Side-chain requirements of a minibinder against PhoB

This site on PhoB, the bacterial phosphate regulon transcriptional regulatory protein, mixes nonpolar and charged side chains on a largely helical surface. The chemical problem is to cover the nonpolar groups without stripping water from charges that then find no partner. The starting design is a helical minibinder of 70 residues.

Target sequence: MLKKVFICEDEPAIAKLIKLRLNADGFKDITIFDNGEKLCEHIKGEKPDLLLLDVMIPGIDGMTILKTLKGDDSSKHVKVIMLTALSKEADIVKCLDMGADDYITKPFSPAELSSRVKKILR

Starting binder sequence: MSEERKERFLRAIEEADDPDELLAIFMQMLEFLRQSKDPEDKRELEELMDELERRFEEIERELERRERRR

A model of the two together, with the target as the first chain:
Amino acid sequence: MLKKVFICEDEPAIAKLIKLRLNADGFKDITIFDNGEKLCEHIKGEKPDLLLLDVMIPGIDGMTILKTLKGDDSSKHVKVIMLTALSKEADIVKCLDMGADDYITKPFSPAELSSRVKKILR
Amino acid sequence: MSEERKERFLRAIEEADDPDELLAIFMQMLEFLRQSKDPEDKRELEELMDELERRFEEIERELERRERRR
Repeated sequence: MLKKVFICEDEPAIAKLIKLRLNADGFKDITIFDNGEKLCEHIKGEKPDLLLLDVMIPGIDGMTILKTLKGDDSSKHVKVIMLTALSKEADIVKCLDMGADDYITKPFSPAELSSRVKKILR
Repeated sequence: MSEERKERFLRAIEEADDPDELLAIFMQMLEFLRQSKDPEDKRELEELMDELERRFEEIERELERRERRR
């Protein structure tokens, strides 16, 4: 797997679970950010194939990041899966309308994560 | 967490032979943490999760060595 994956998640155990699940799937190029400002600064110079983006993170929030990435020609190609505790249909529809490629509600299983990532990346 | 529970997690991590076994153990630790009311459990589980990651990397390196020998 040659795909580049960014994870923006501030709970260390969740970030590690995602990394290990994806490692087992063969995705080895993984960078973890625990803060939205750190992600936004890094992504100016390096774009991933996939961003797993928590809605609720310190710094710039996940919905703002999604809007910024999808509104910019240099980054609108980046696939974005939102990680969200929001369960209302309207909130999920809003993420998708803003350009998210998929979403995963928390709590999630490693199998659900694996399936959605594999689908998005092929 | 009790020393008995900590030893059970450690033993399971050491005895695991593939990544899927380790991920199942990781999920068990997360479930325990979700139900826990003791803040010390988070610290102890983070240490166990670090040990699990080391074991995961060890297994991955062994699998790579076996593949190269073919």

At the start, binder Leu23, Phe26 and Met27 on helix 2 and Met49 and Phe56 on helix 3 cover a patch that includes target Ala13, Leu17, Leu20, Ala24 and Pro110. Around them, acidic binder residues pair with target Lys16, Lys19, Arg21 and Lys28. All structures and outcomes here are computed predictions, with nothing measured in a laboratory. Each candidate is made from the best design so far, called the baseline, and compared with it.

1. M49I replaces a helix 3 methionine that rests on target Ala13. The candidate ranks higher and becomes the baseline. Ile49 only grazes target Ala13 and Lys16, so the contacts do not explain the gain.

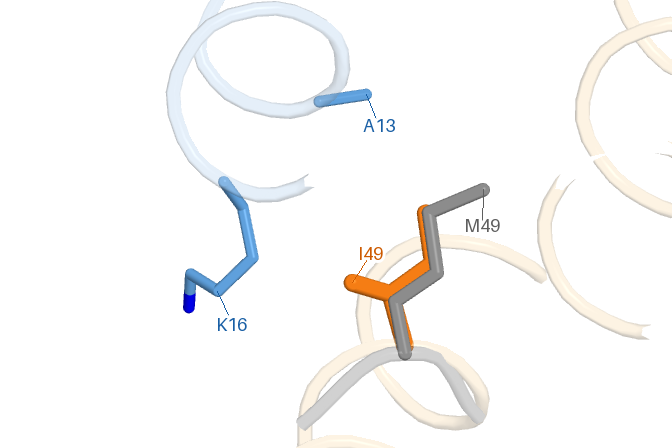
M49I beside target Ala13 and Lys16, with the old side chain gray, the new one orange and target residues blue. These views use one predicted model apiece and draw its polar contacts as dashes; only those that persist from model to model count as bonds in the text.

2. P19A+E53I changes a helix 2 proline that brushes target Ala24 and a helix 3 glutamate that lies against target Lys16 in a salt bridge. The candidate scores far below the baseline, and no reliable binding arrangement is predicted. Loss of the charge pair may contribute, although neither edit is tested alone.

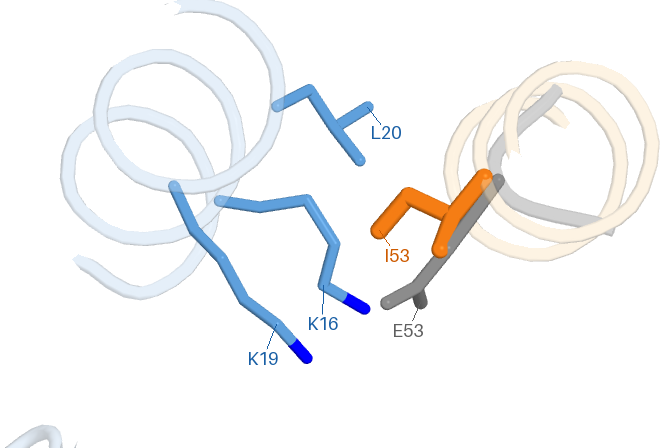
E53I, overlaid on the baseline pose, near target Lys16, Lys19 and Leu20.

3. F26I+F56A+E60Q alters binder Phe26, which covers target Ala13, Lys16, Leu17 and Leu20; binder Phe56, which covers target Leu20 and Ala24; and binder Glu60, which pairs with target Lys28. The combination ranks much lower. Ile26 no longer reaches target Leu20, while Ala56 and Gln60 keep only faint contacts. Binder Lys42 and Glu46 gain contacts with target Glu11 and Pro12, but binder Asp20 loses its salt bridge to target Arg21. Uncovering target Leu20 and breaking charge pairs probably outweigh the gains.

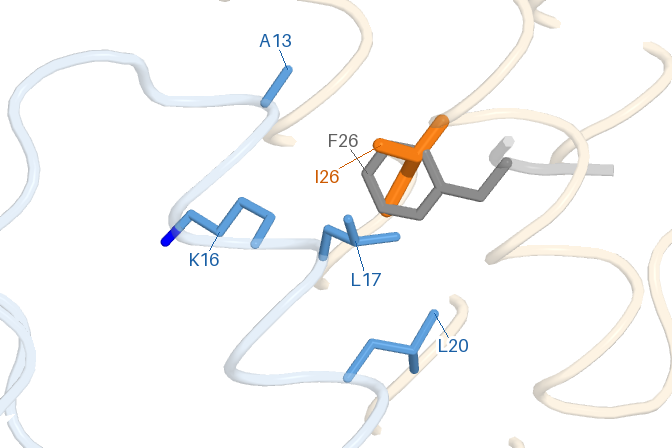
F26I with target Ala13, Lys16, Leu17 and Leu20.

4. L23F+E60K enlarges the leucine lying on target Leu20 and Arg21 and reverses the charge paired with target Lys28. The pair is predicted to be very harmful, leaving the binder's placement uncertain. A bulkier side chain and a lost salt bridge may together be more than this baseline can accommodate.

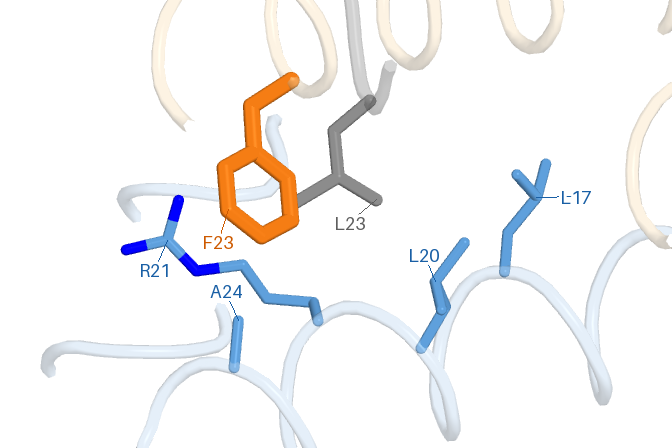
L23F among target Leu17, Leu20, Arg21 and Ala24.

5. D20E+M27Y+E60W changes the acids paired with target Arg21 and Lys28, along with the methionine touching target Leu17 and Pro110. The candidate ranks far lower. Its complex cannot be modelled reliably, so crowding by the new rings and disturbed charge pairing are only possible causes.

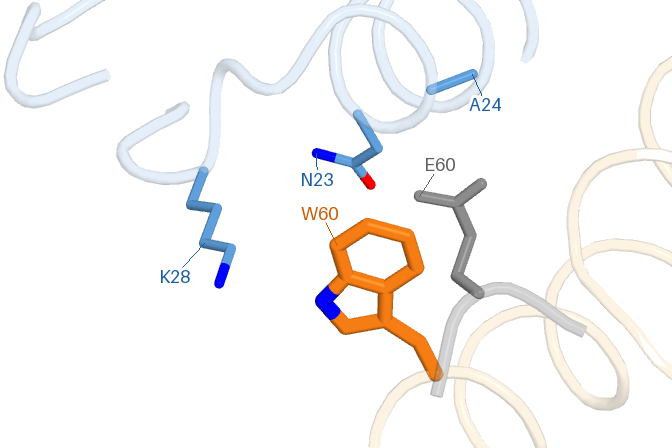
E60W near target Asn23, Ala24 and Lys28.

6. D20Q+L52K neutralizes the partner of target Arg21 and puts a charge on a helix 3 position that skims target Leu20. The result scores well below the baseline, with no dependable pose. Glutamine cannot form the salt bridge, and lysine may be costly beside a nonpolar patch.

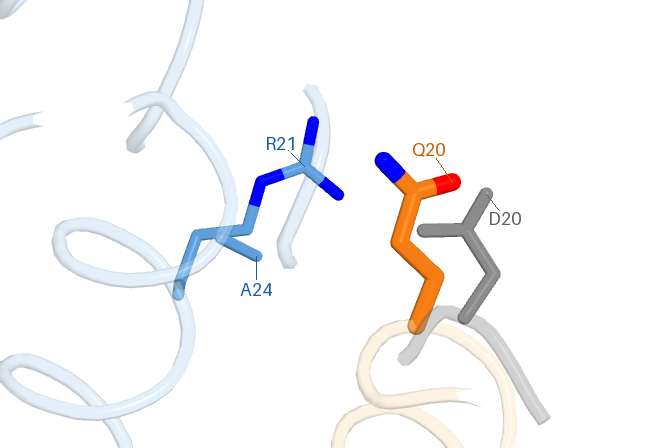
D20Q beside target Arg21 and Ala24.

7. L23F alone replaces the leucine against target Leu20 and Arg21. It ranks lower. Phe23 keeps those neighbours and adds target Leu17 and Pro110, while binder Lys42 and Glu53 also gain contacts. However, binder Asp20 parts from target Arg21, and binder Phe56 from target Ala24, suggesting that in this baseline the ring fits at the expense of nearby interactions.

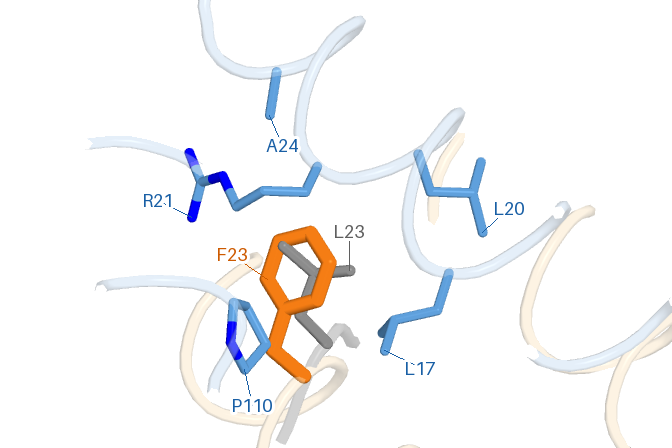
L23F with target Leu17, Leu20, Arg21, Ala24 and Pro110.

8. F26W+M27R+D50P changes the phenylalanine spanning target Ala13 to Leu20, the methionine on target Leu17 and Pro110, and the aspartate paired with target Lys16. The set is predicted to be strongly harmful, and no credible complex emerges. Proline may distort helix 3, arginine brings charge to a nonpolar surface, and tryptophan may be too large.

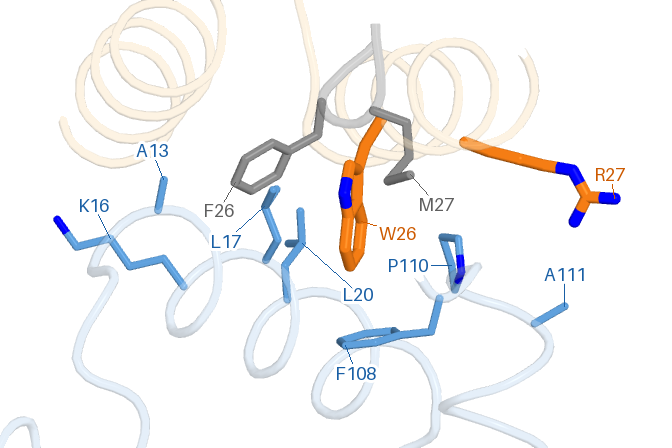
F26W+M27R near target Ala13, Lys16, Leu17, Leu20, Phe108 and Pro110.

9. L23A+F26Y+F56R edits binder residues that all contact target Leu20. The candidate scores far below the baseline and has no well-defined position on the target. A plausible cause is lost nonpolar cover, since alanine is short and arginine is charged, but the edits cannot be separated here.

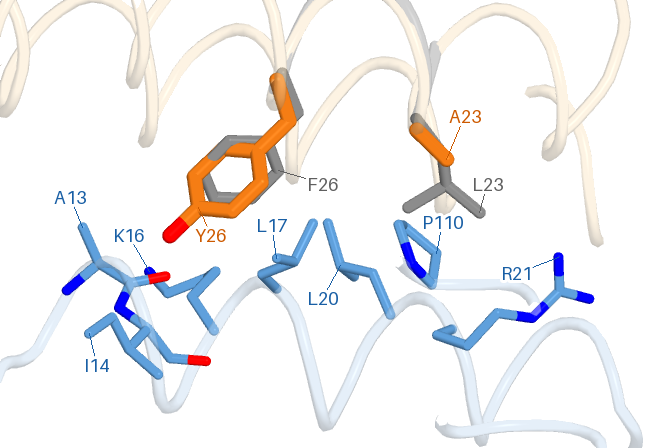
L23A+F26Y, overlaid on the baseline pose, near target Ala13, Leu17, Leu20 and Arg21.

10. E46Y+E57Y replaces two helix 3 glutamates that have no lasting contact with the target. The candidate scores above the baseline, and both edits are carried forward with M49I. Tyr46 hydrogen-bonds to target Glu11 and lies against Pro12 and Ala13. Tyr57 covers target Leu20 and hydrogen-bonds to Asn23. Binder Leu30 and Phe56 also pick up target Leu17 and Asn23, respectively. The tyrosines appear to extend both ends of the interface, where a ring with a hydroxyl suits the mixed surface, though their individual shares are unknown.

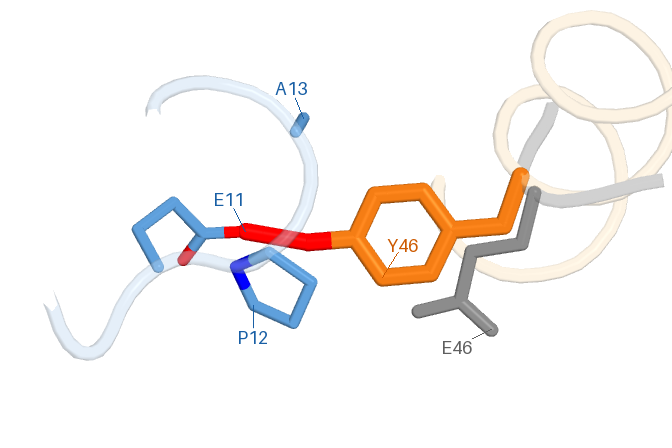
E46Y beside target Glu11, Pro12 and Ala13.

11. R34F changes a helix 2 arginine that does not consistently reach the target. The edit is predicted to be harmless but brings no clear gain, and it is not kept. Phe34 meets target Glu11 and Ile14, and binder Leu30 gains target Ala13. Binder Tyr46, however, leaves target Pro12 and Ala13, so the changes may cancel.

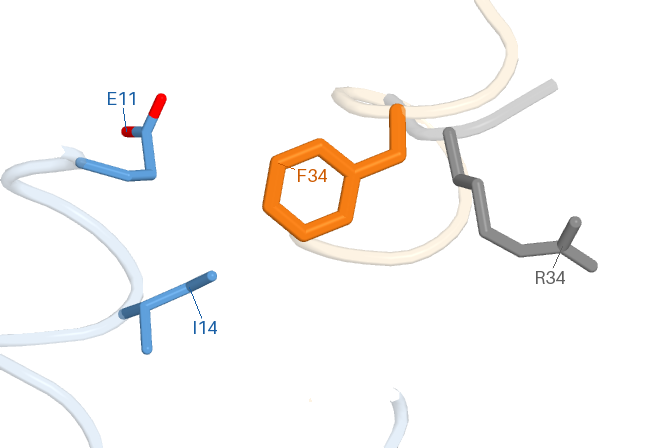
R34F next to target Glu11 and Ile14.

12. L30Q substitutes an amide for the helix 2 leucine resting on target Leu17. This single edit ranks far lower, and the binder can no longer be placed reliably. Burying a polar group there is probably costly, either to the interface or to the binder's own fold.

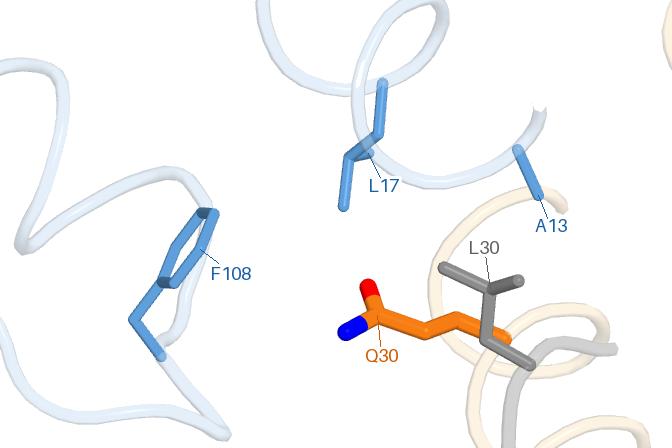
L30Q near target Ala13, Leu17 and Phe108.

13. L23A+K42S shortens the leucine on target Leu20 and Arg21 and removes a helix 3 lysine now paired with target Glu11. The candidate scores much below the baseline, with its binding geometry unresolved. Both candidates containing L23A fare badly, which suggests a need for bulk there, although the lost salt bridge may also matter.

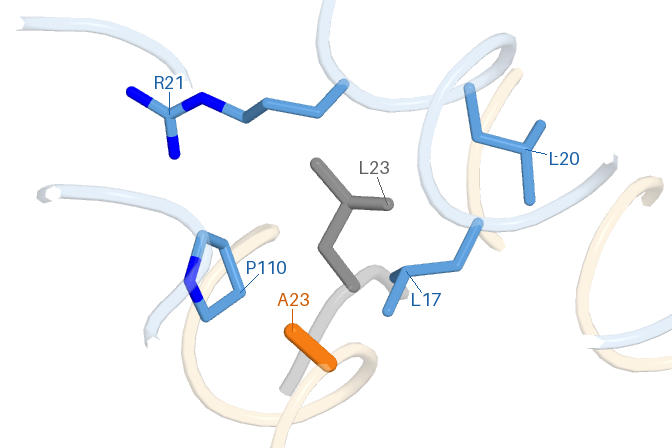
L23A with target Leu17, Leu20, Arg21 and Pro110.

14. F26L replaces the ring that now contacts target Lys16, Leu17 and Leu20. It ranks about level with the baseline, which stays unchanged. Leu26 holds target Lys16 and Leu17 but misses Leu20. Binder Leu30 gains target Ala13 and Ile14, and binder Tyr46 shifts its packing from target Ala13 to Glu11, so neighbours may compensate.

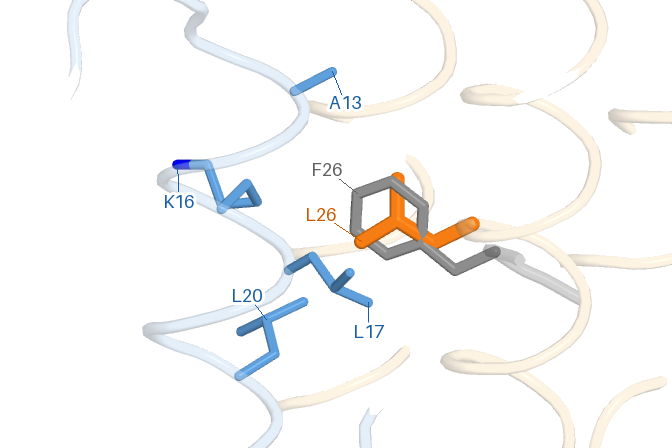
F26L against target Ala13, Lys16, Leu17 and Leu20.

15. F26Y adds a hydroxyl to the same ring over target Lys16, Leu17 and Leu20. The candidate scores about the same, and the baseline keeps Phe26. Tyr26 retains this packing, touches target Ala13 and hydrogen-bonds to the target backbone at Ala13 and Leu17. Binder Leu30 loses target Leu17, which may offset the new bonds.

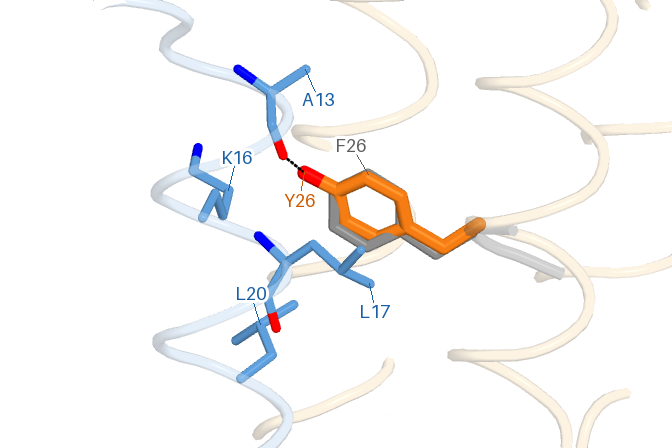
F26Y against target Ala13, Lys16, Leu17 and Leu20.

16. L23F+E31A+E60K changes the leucine on target Leu20 and Arg21, a helix 2 glutamate without a regular target partner, and the glutamate paired with target Lys28. The combination is predicted to be helpful and becomes the baseline. Phe23 spreads across target Leu17, Leu20, Arg21, Ala24 and Pro110, while Ala31 makes no stable contact. Lys60 hydrogen-bonds to the side chain and backbone of target Asn23, despite the like charge of target Lys28 nearby. Binder Ile49 and Glu53 gain packing, Phe26 and Tyr46 lose some, and Tyr57 gives up its hydrogen bond to target Asn23. Since L23F+E60K ranks far lower in candidate 4, the reversal presumably depends on the added tyrosines, on E31A, or on both.

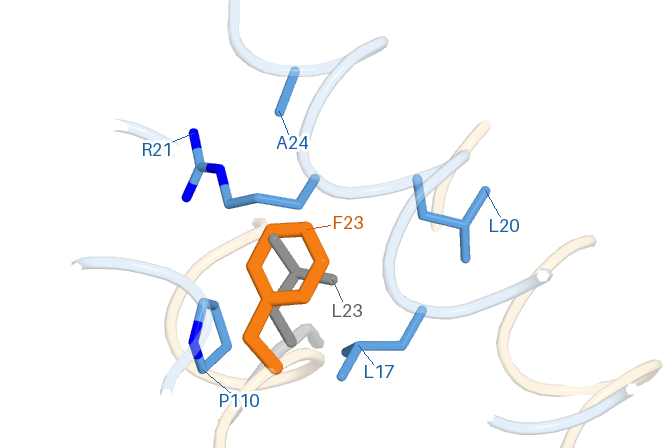
L23F surrounded by target Leu17, Leu20, Arg21, Ala24 and Pro110.

Candidate 16 is the best design overall, carrying L23F+E31A+E46Y+M49I+E57Y+E60K. It ranks far higher than the starting design, and its interface is predicted with confidence.

Final binder sequence: MSEERKERFLRAIEEADDPDELFAIFMQMLAFLRQSKDPEDKRELYELIDELERRFYEIKRELERRERRR

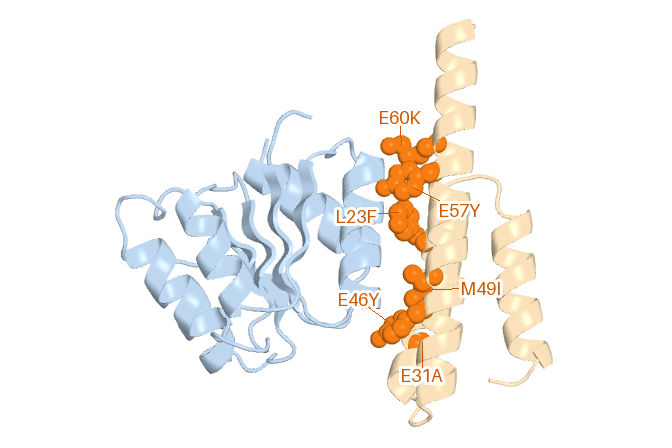
The final complex, with the target pale blue, the binder pale orange and side chains that differ from the start as orange spheres.

The predictions favor a nonpolar binder face over target Ala13, Leu17, Leu20, Ala24 and Pro110, supplied by binder positions 23, 26, 27, 30, 49 and 56. Position 30 strongly prefers leucine to glutamine, position 49 prefers isoleucine to methionine, and position 26 accepts phenylalanine, leucine or tyrosine. Position 23 appears to need a large nonpolar residue, with phenylalanine favored only in the final combination. Binder Met27 and Phe56 seem worth keeping, although they are replaced only alongside other edits.

At the rim, the predictions favor tyrosines together at binder positions 46 and 57. The best design also keeps binder Asp20 and Glu53 opposite target Arg21 and Lys16, and it uses Lys60 to hydrogen-bond to target Asn23, a choice that depends on the surrounding sequence. The changes to avoid, judged mostly from combined edits, are charges or amides in the nonpolar face, alanine in place of its large residues, removal of those acids, and proline within helix 3. Extra contacts alone do not ensure a higher rank, particularly when they displace existing ones.